The target was 50S ribosomal protein L29 from Bacteroidota: MDLQEYSIEELEQIISEQQKKILVSYQFLKEEGLSETEKKRIEDDILRLKNQMFQYQVILRKKYSEEFKKSQVGKGDL

The starting binder was a nanobody, numbered sequentially along its chain: QVQLVESGGGLVQAGGSLRLSCAASGFTFSSYNMHWYRQAPGKEREWVAAINPIAGYGHYADSVKGRFTISRDNAKNTVYLQMNSLKPEDTAVYYCNVKMRDSSGKLRDYWGQGTQVTVSS

This is the structural model for those sequences.
């Protein structure tokens, strides 16, 4: 599904879920006995999750702006 | 005593699916990350996936990402590996693993005996 097709509410939920995944992944990195290879892959996953969350946040901010502008255009036409 | 018992392996055609299980006992399962590893003949054991005890989020080796899903059921002391879109290169013995300190305080890896997965072309 294209990110632009998600509703504001869906994007908010996705971002919240991504934040939880990131937090839990940082806690995972504290496990004793992880090899450097395992640590690197978890760190790479965290970076990917953060980058994905940022993309969702950018789209969400655009949708808020569009909804606000649509609300103001109706008022401004008066 | 820590025990891990894998099951669910078998012979499957390429493109097929299998679900592995690992029954755990002898430790507080809900407190530990769980891991899957695999070892193909003549190769070193390689890490496949890991899952934390609380949120159920998995981390995956690049070779299996998007095809394999790790999950757990803390009430059943069981970790699972759902393997989809299987390829011949996934052929290996699959092991579950937990890392913890033994009674002397030394950090140890605990392994099951493994379950064979064979993917035919």
């Amino acid at each position: 599904m294209d990110l632009q097709e998600y509703s504001i509410e869906e994007l908010e939920q996705i971002i919240s879920e991504q934040q939880k995944k990131i937090l839990v992944s940082y806690q995972f990195l504290k496990e004793e006995g992880l090899s450097e290879t395992e640590k690197k892959r978890i760190e790479d996953d965290i970076l990917r999750l953060k980058n994905q969350m940022f993309q969702y946040q950018v789209i969400l901010r655009k949708k808020y702006s569009e909804e606000f502008k649509k609300s103001q255009v109706g008022k401004g036409d008066l | 005593q820590v025990q891990l018992v894998e099951s669910g392996g078998g012979l499957v055609q390429a493109g097929g699916s299998l679900r592995l299980s690992c029954a755990a006992s002898g430790f507080t399962f809900s407190s530990y990350n769980m891991h899957w590893y695999r070892q193909a003949p003549g190769k070193e054991r390689e890490w496949v996936a890991a899952i934390n005890p609380i949120a159920g989020y998995g981390h995956y080796a690049d070779s299996v990402k998007g095809r394999f899903t790790i999950s757990r059921d803390n009430a059943k002391n069981t970790v699972y590996l759902q393997m989809n879109s299987l390829k011949p290169e996934d052929t290996a013995v699959y092991y579950c693993n937990v890392k913890m300190r033994d009674s002397s305080g030394k950090l140890r890896d605990y392994w099951g005996q493994g379950t064979q997965v064979t993917v035919s072309s």

All structures and changes in binding were computed predictions, not laboratory measurements.

The first mutant, Y57->W in the binder's CDR2, was expected to make little difference and was not kept. Y57 lay against target K21, and tryptophan also reached V24 on the same helix. The broader ring apparently offered no net advantage.

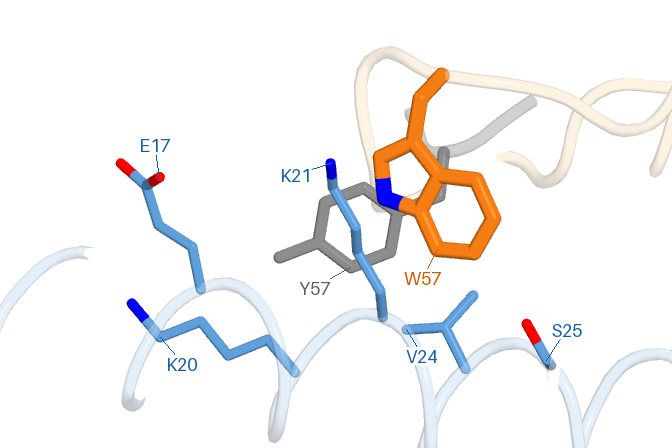
Y57->W near target K21 and V24, with the old side chain gray, the new one orange and target residues blue. Throughout, dashed lines are the polar contacts of just the one model drawn; the text counts only contacts that most of the models share.

Combining H59->L in CDR2 with R101->Y in CDR3 was expected to hurt severely. H59 had hydrogen-bonded to target S25 and D45 while touching F28 and I42, and binder R101 had formed a salt bridge with target E32. The mutant could not be placed reliably. Leucine cannot make those hydrogen bonds and tyrosine lacks the charge, so either loss could have mattered.

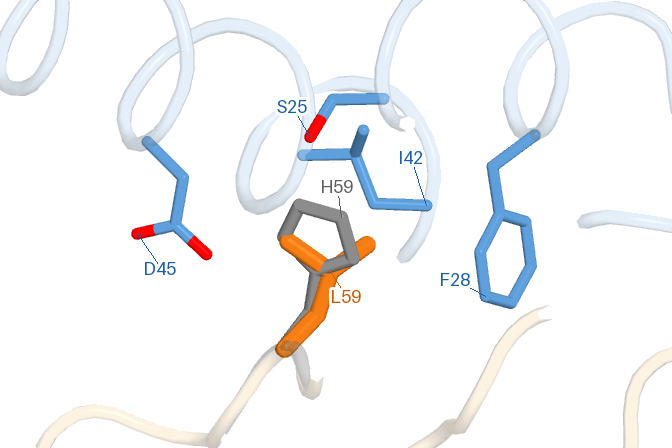
H59->L overlaid on the earlier pose, with target S25, F28, I42 and D45.

A large penalty was predicted for K99->V in CDR3. The lysine had rested against G33 in a target loop, and no dependable complex emerged with valine. A short, uncharged side chain may have been unable to reach this loop or complement its acidic residues.

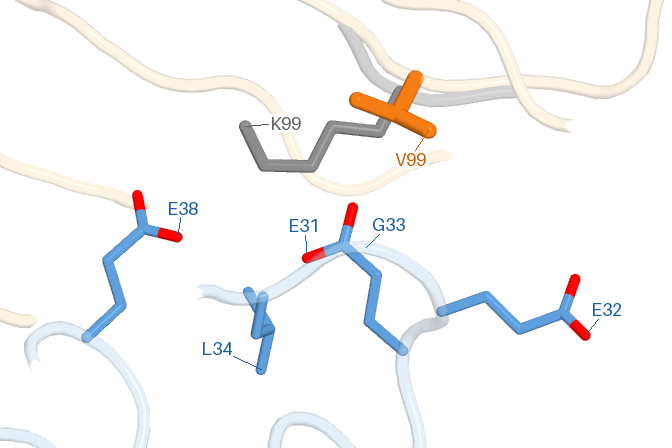
K99->V on the earlier pose, beside target E31, E32, G33 and L34.

N33->E in CDR1, together with H59->R, was expected to hurt greatly. N33 had touched target F28 and hydrogen-bonded to E31. The new contacts were uncertain, but glutamate might repel E31, and arginine might fit poorly where histidine had bridged target S25 and D45.

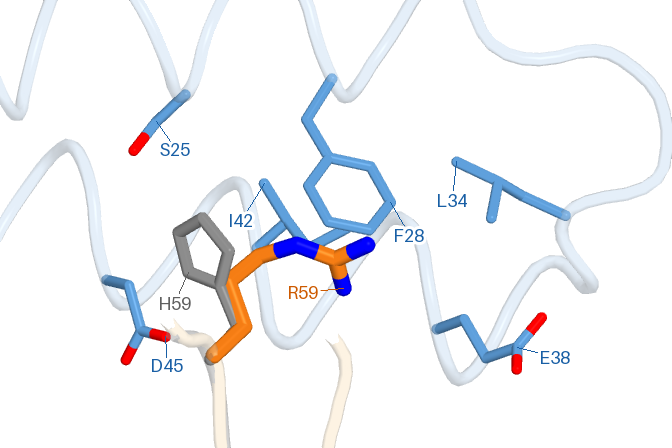
H59->R on the earlier pose, among target S25, F28, I42 and D45.

The mutant carrying N33->T and the CDR2 substitution A55->L was also expected to bind far more weakly, and its position on the target was unresolved. Threonine may have missed the hydrogen bond to target E31, although its effect could not be separated from that of enlarging A55 against target V24.

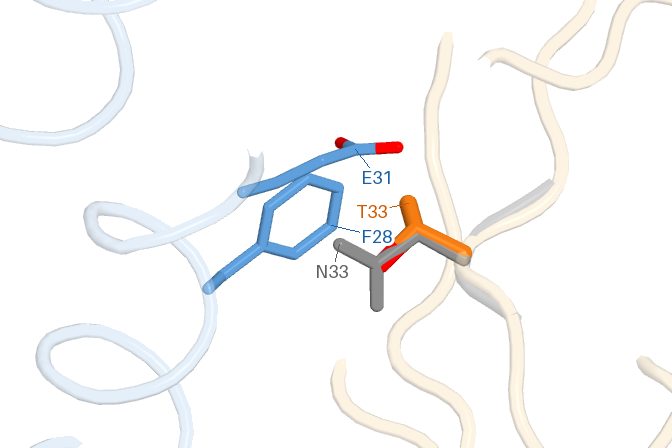
N33->T on the earlier pose, next to target F28 and E31.

Making A55->I and Y57->F together in CDR2 was expected to help, and this mutant became the best design so far. Where alanine had met only target V24, isoleucine also reached K20 and K21. Phenylalanine kept the contact with target K21 and added L49, while binder I54 came against target V24. The pair probably covered more nonpolar surface, including the hydrocarbon stems of the lysines, but neither substitution could be credited alone.

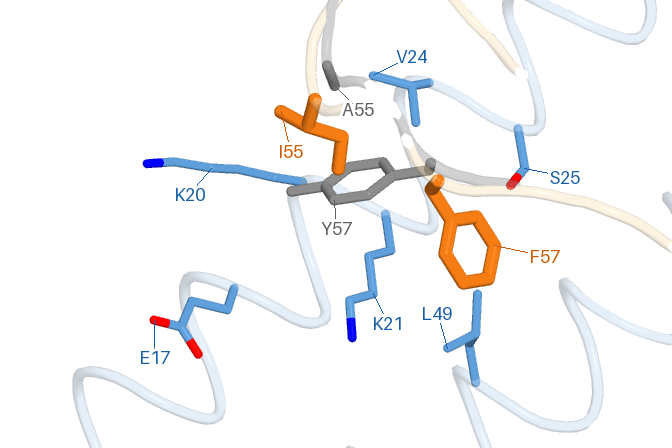
A55->I and Y57->F with target K20, K21, V24 and L49.

On that background, N33->D was expected to hurt badly and left no trustworthy binding geometry. Aspartate matches asparagine in size, but its charged side chain cannot donate a hydrogen bond. It probably turned a favorable pairing with target E31 into repulsion.

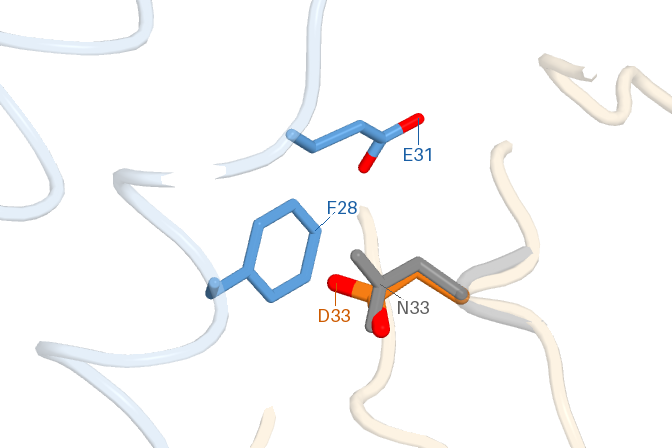
N33->D on the earlier pose, with target F28 and E31.

Predicted binding fell sharply with N52->L in CDR2 and L107->G in CDR3. N52 had touched target V24, and L107 had leaned on target E32. With no reliable model of the mutant complex, a poor fit of leucine and the loss of the side chain at 107 both remained possible causes.

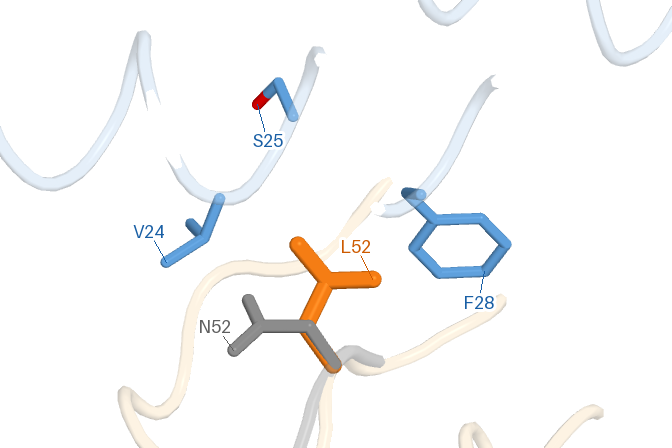
N52->L on the earlier pose, near target V24, S25 and F28.

The CDR2 substitutions I51->R and G58->R were expected to do substantial harm. The original residues had only grazed target F28 and D45, respectively, so lost contacts hardly explained why the mutant found no clear placement. Two long, charged side chains may instead have disturbed the shape of CDR2.

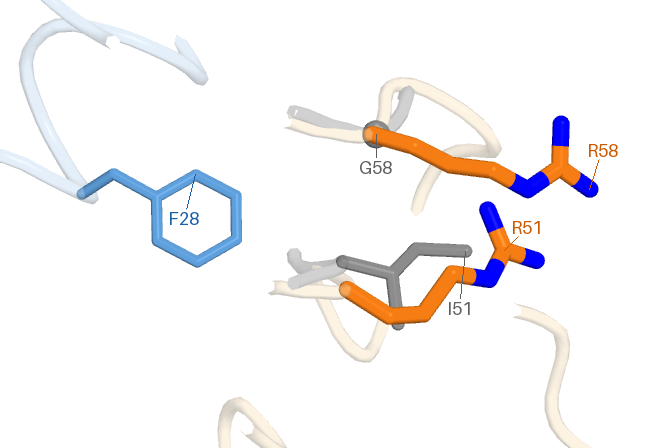
I51->R and G58->R with target F28.

F57->D alone was expected to hurt severely. The ring had lain against target K21 and L49, whereas the aspartate mutant had no well-defined binding mode. Any attraction to the lysine apparently could not replace a large nonpolar surface.

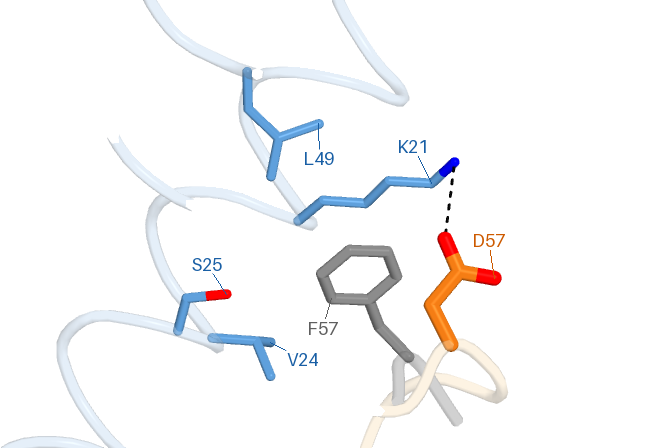
F57->D near target K21, V24, S25 and L49.

A steep loss was predicted when A50->Y was paired with F57->M in CDR2, and the new contacts could not be established. A50 had sat against target F28, where a tyrosine might not have room. Methionine also removed the ring that met target K21 and L49, so the cause remained ambiguous.

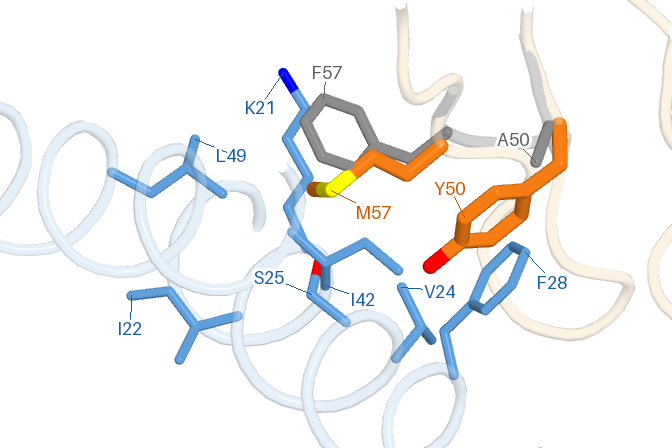
A50->Y and F57->M on the earlier pose, with target K21, F28 and L49.

P53->R in CDR2 and R101->K in CDR3 were jointly expected to help, and both were carried forward. Position 53 had no consistent target contact before or after, and lysine preserved the salt bridge to target E32. Elsewhere, binder N52 gained a hydrogen bond to the backbone of target V24, while binder K99 lost its contact with target E31. A small loop adjustment was plausible, but the contacts did not clearly explain the gain.

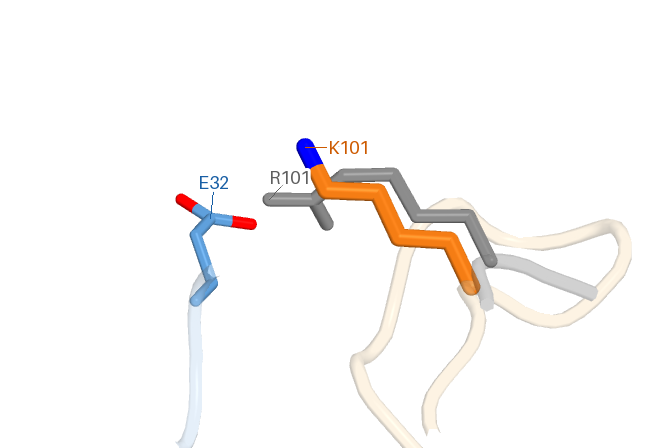
R101->K beside target E32.

Relative to this new best design so far, F57->Q with L107->R was expected to hurt greatly. Glutamine still touched target K21 and hydrogen-bonded to S25, but lost L49. Arginine reached target G33 as well as E32, and packing against target E31 passed from binder N33 to K99. The added contacts apparently did not compensate, perhaps because the ring at 57 was gone.

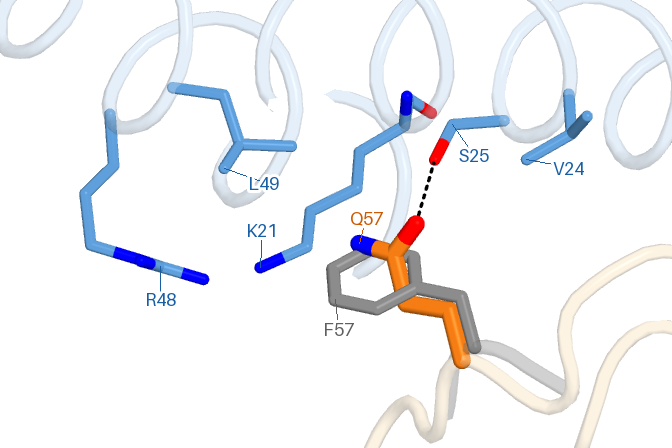
F57->Q with target K21, S25 and L49.

F57->V was expected to hurt, though less drastically. Valine retained target K21 and exchanged L49 for V24, while binder I55 lost its own contact with K21. Nonpolar character alone therefore seemed insufficient, and the size of an aromatic ring probably mattered too.

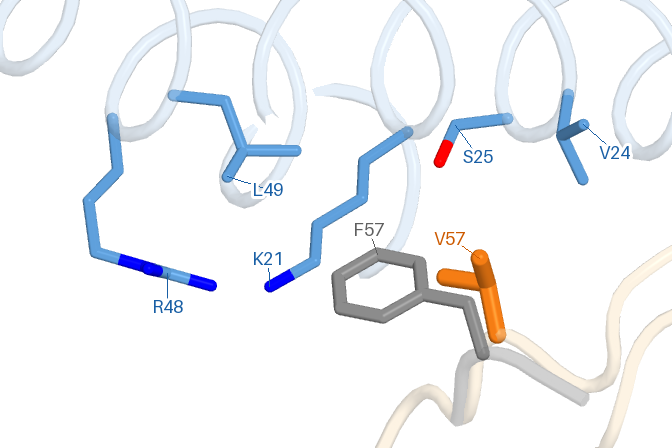
F57->V with target K21, V24 and L49.

The single CDR2 substitution N52->D was expected to help and joined the best design so far. Aspartate gave up the hydrogen bond to the backbone of target V24 but stayed against that residue and also met F28. Binder K99 regained contact with target E31. The benefit may have come from better local packing, since the new charge formed no salt bridge with the target.

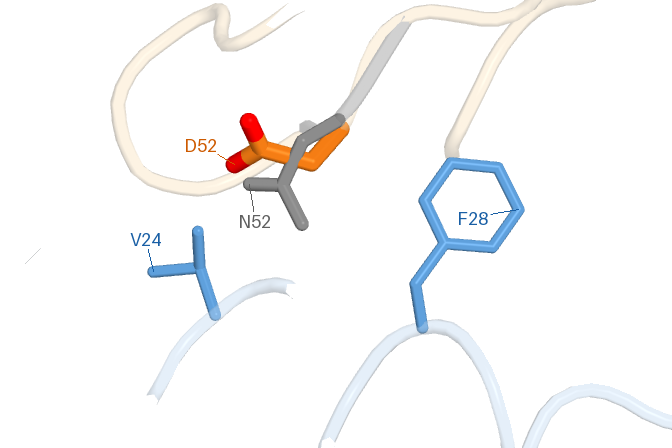
N52->D beside target V24 and F28.

Introducing D52->V with I55->Y was expected to hurt markedly. Valine still touched target V24 and F28, and tyrosine kept target K20, K21 and V24 while adding a hydrogen bond to E17. Binder Y37 gained a hydrogen bond to target E38, but binder I54 lost target V24. These contacts did not readily account for so large a decline.

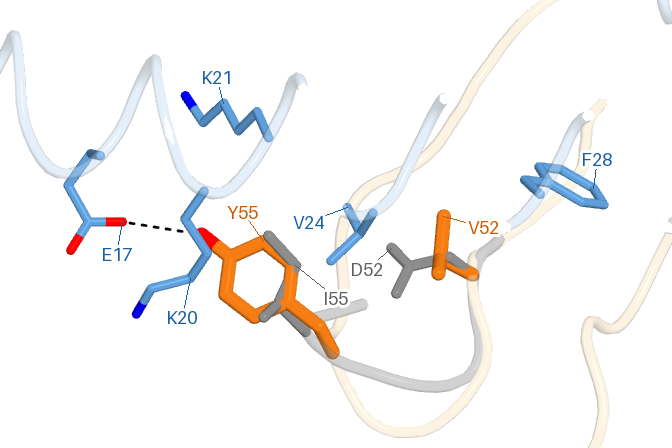
D52->V and I55->Y among target E17, K20, K21, V24 and F28.

Binding was predicted to suffer heavily from G58->N plus K99->N, and no reliable complex was obtained. G58 had only brushed target D45, whereas K99 had extended along target E31, G33 and L34. Like valine, asparagine at 99 may have lacked the necessary length or charge, although replacing the glycine could also have contributed.

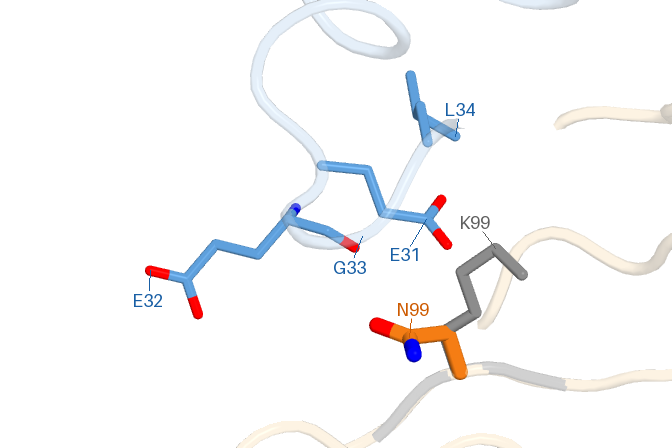
K99->N on the earlier pose, beside target E31, E32, G33 and L34.

L107->K was expected to be roughly neutral and was not retained. Lysine kept the contact with target E32 and added G33, but formed no salt bridge. The position seemed to accept either side chain as a packing surface.

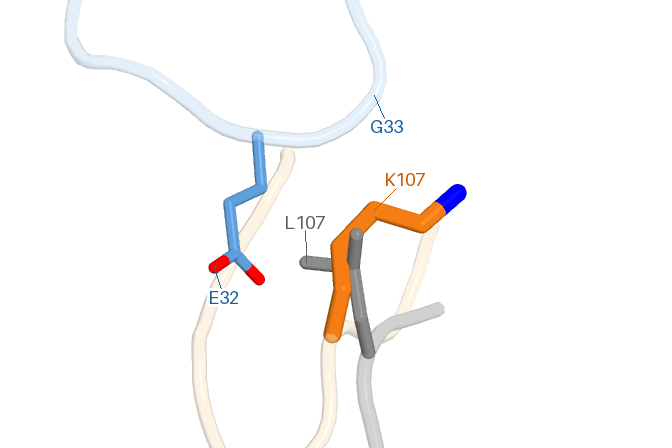
L107->K with target E32 and G33.

On its own, G58->R was expected to hurt severely. Arginine, like glycine, made only glancing contact with target D45, but neighboring binder H59 lost its hydrogen bond to target S25. Glycine may have allowed a backbone shape that positioned the histidine, which would also fit the poor predictions for both double mutants that replaced it.

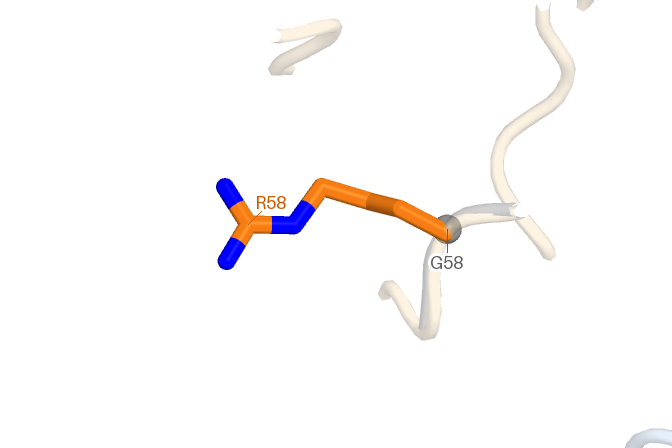
G58->R, with no target residue near enough to be drawn.

The best design overall carried N52->D, P53->R, A55->I, Y57->F and R101->K. Its interface was modelled with confidence, and it was expected to bind far better than the starting nanobody.

Its sequence was: QVQLVESGGGLVQAGGSLRLSCAASGFTFSSYNMHWYRQAPGKEREWVAAIDRIIGFGHYADSVKGRFTISRDNAKNTVYLQMNSLKPEDTAVYYCNVKMKDSSGKLRDYWGQGTQVTVSS

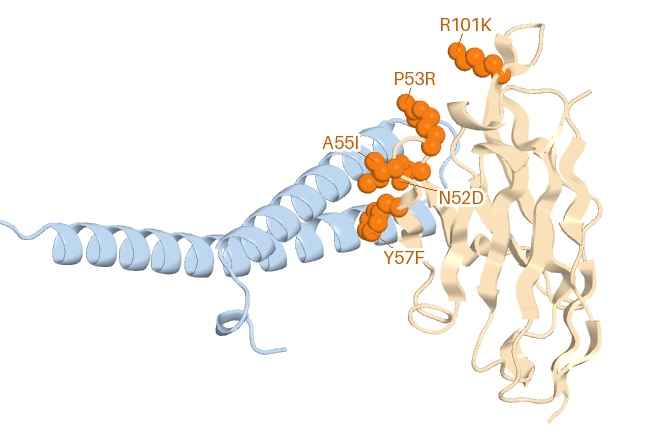
The final complex, with the target pale blue, the binder pale orange and side chains that differ from the start as orange spheres.

Overall, the predictions favored a binder that covered target K20, K21, V24 and L49 with nonpolar CDR2 side chains, best supplied by I55 together with F57. An aromatic ring suited position 57, and every mutant without one fared worse. Around target F28, the preferred design had a small A50 and an aspartate at 52. Its polar contacts came from N33 and H35 to target E31, and from H59 to target S25 and D45, while the long K99 lay along the target loop. The untested framework residues W47, D62 and K65 completed the interface at target E38, R41 and D45. Position 107 tolerated leucine or lysine.

The predictions argued against an acid at binder position 33 or 57, a short side chain at 99 and replacement of G58. They also disfavored replacing H59, enlarging A50 or making 52 nonpolar, although that evidence came only from double mutants.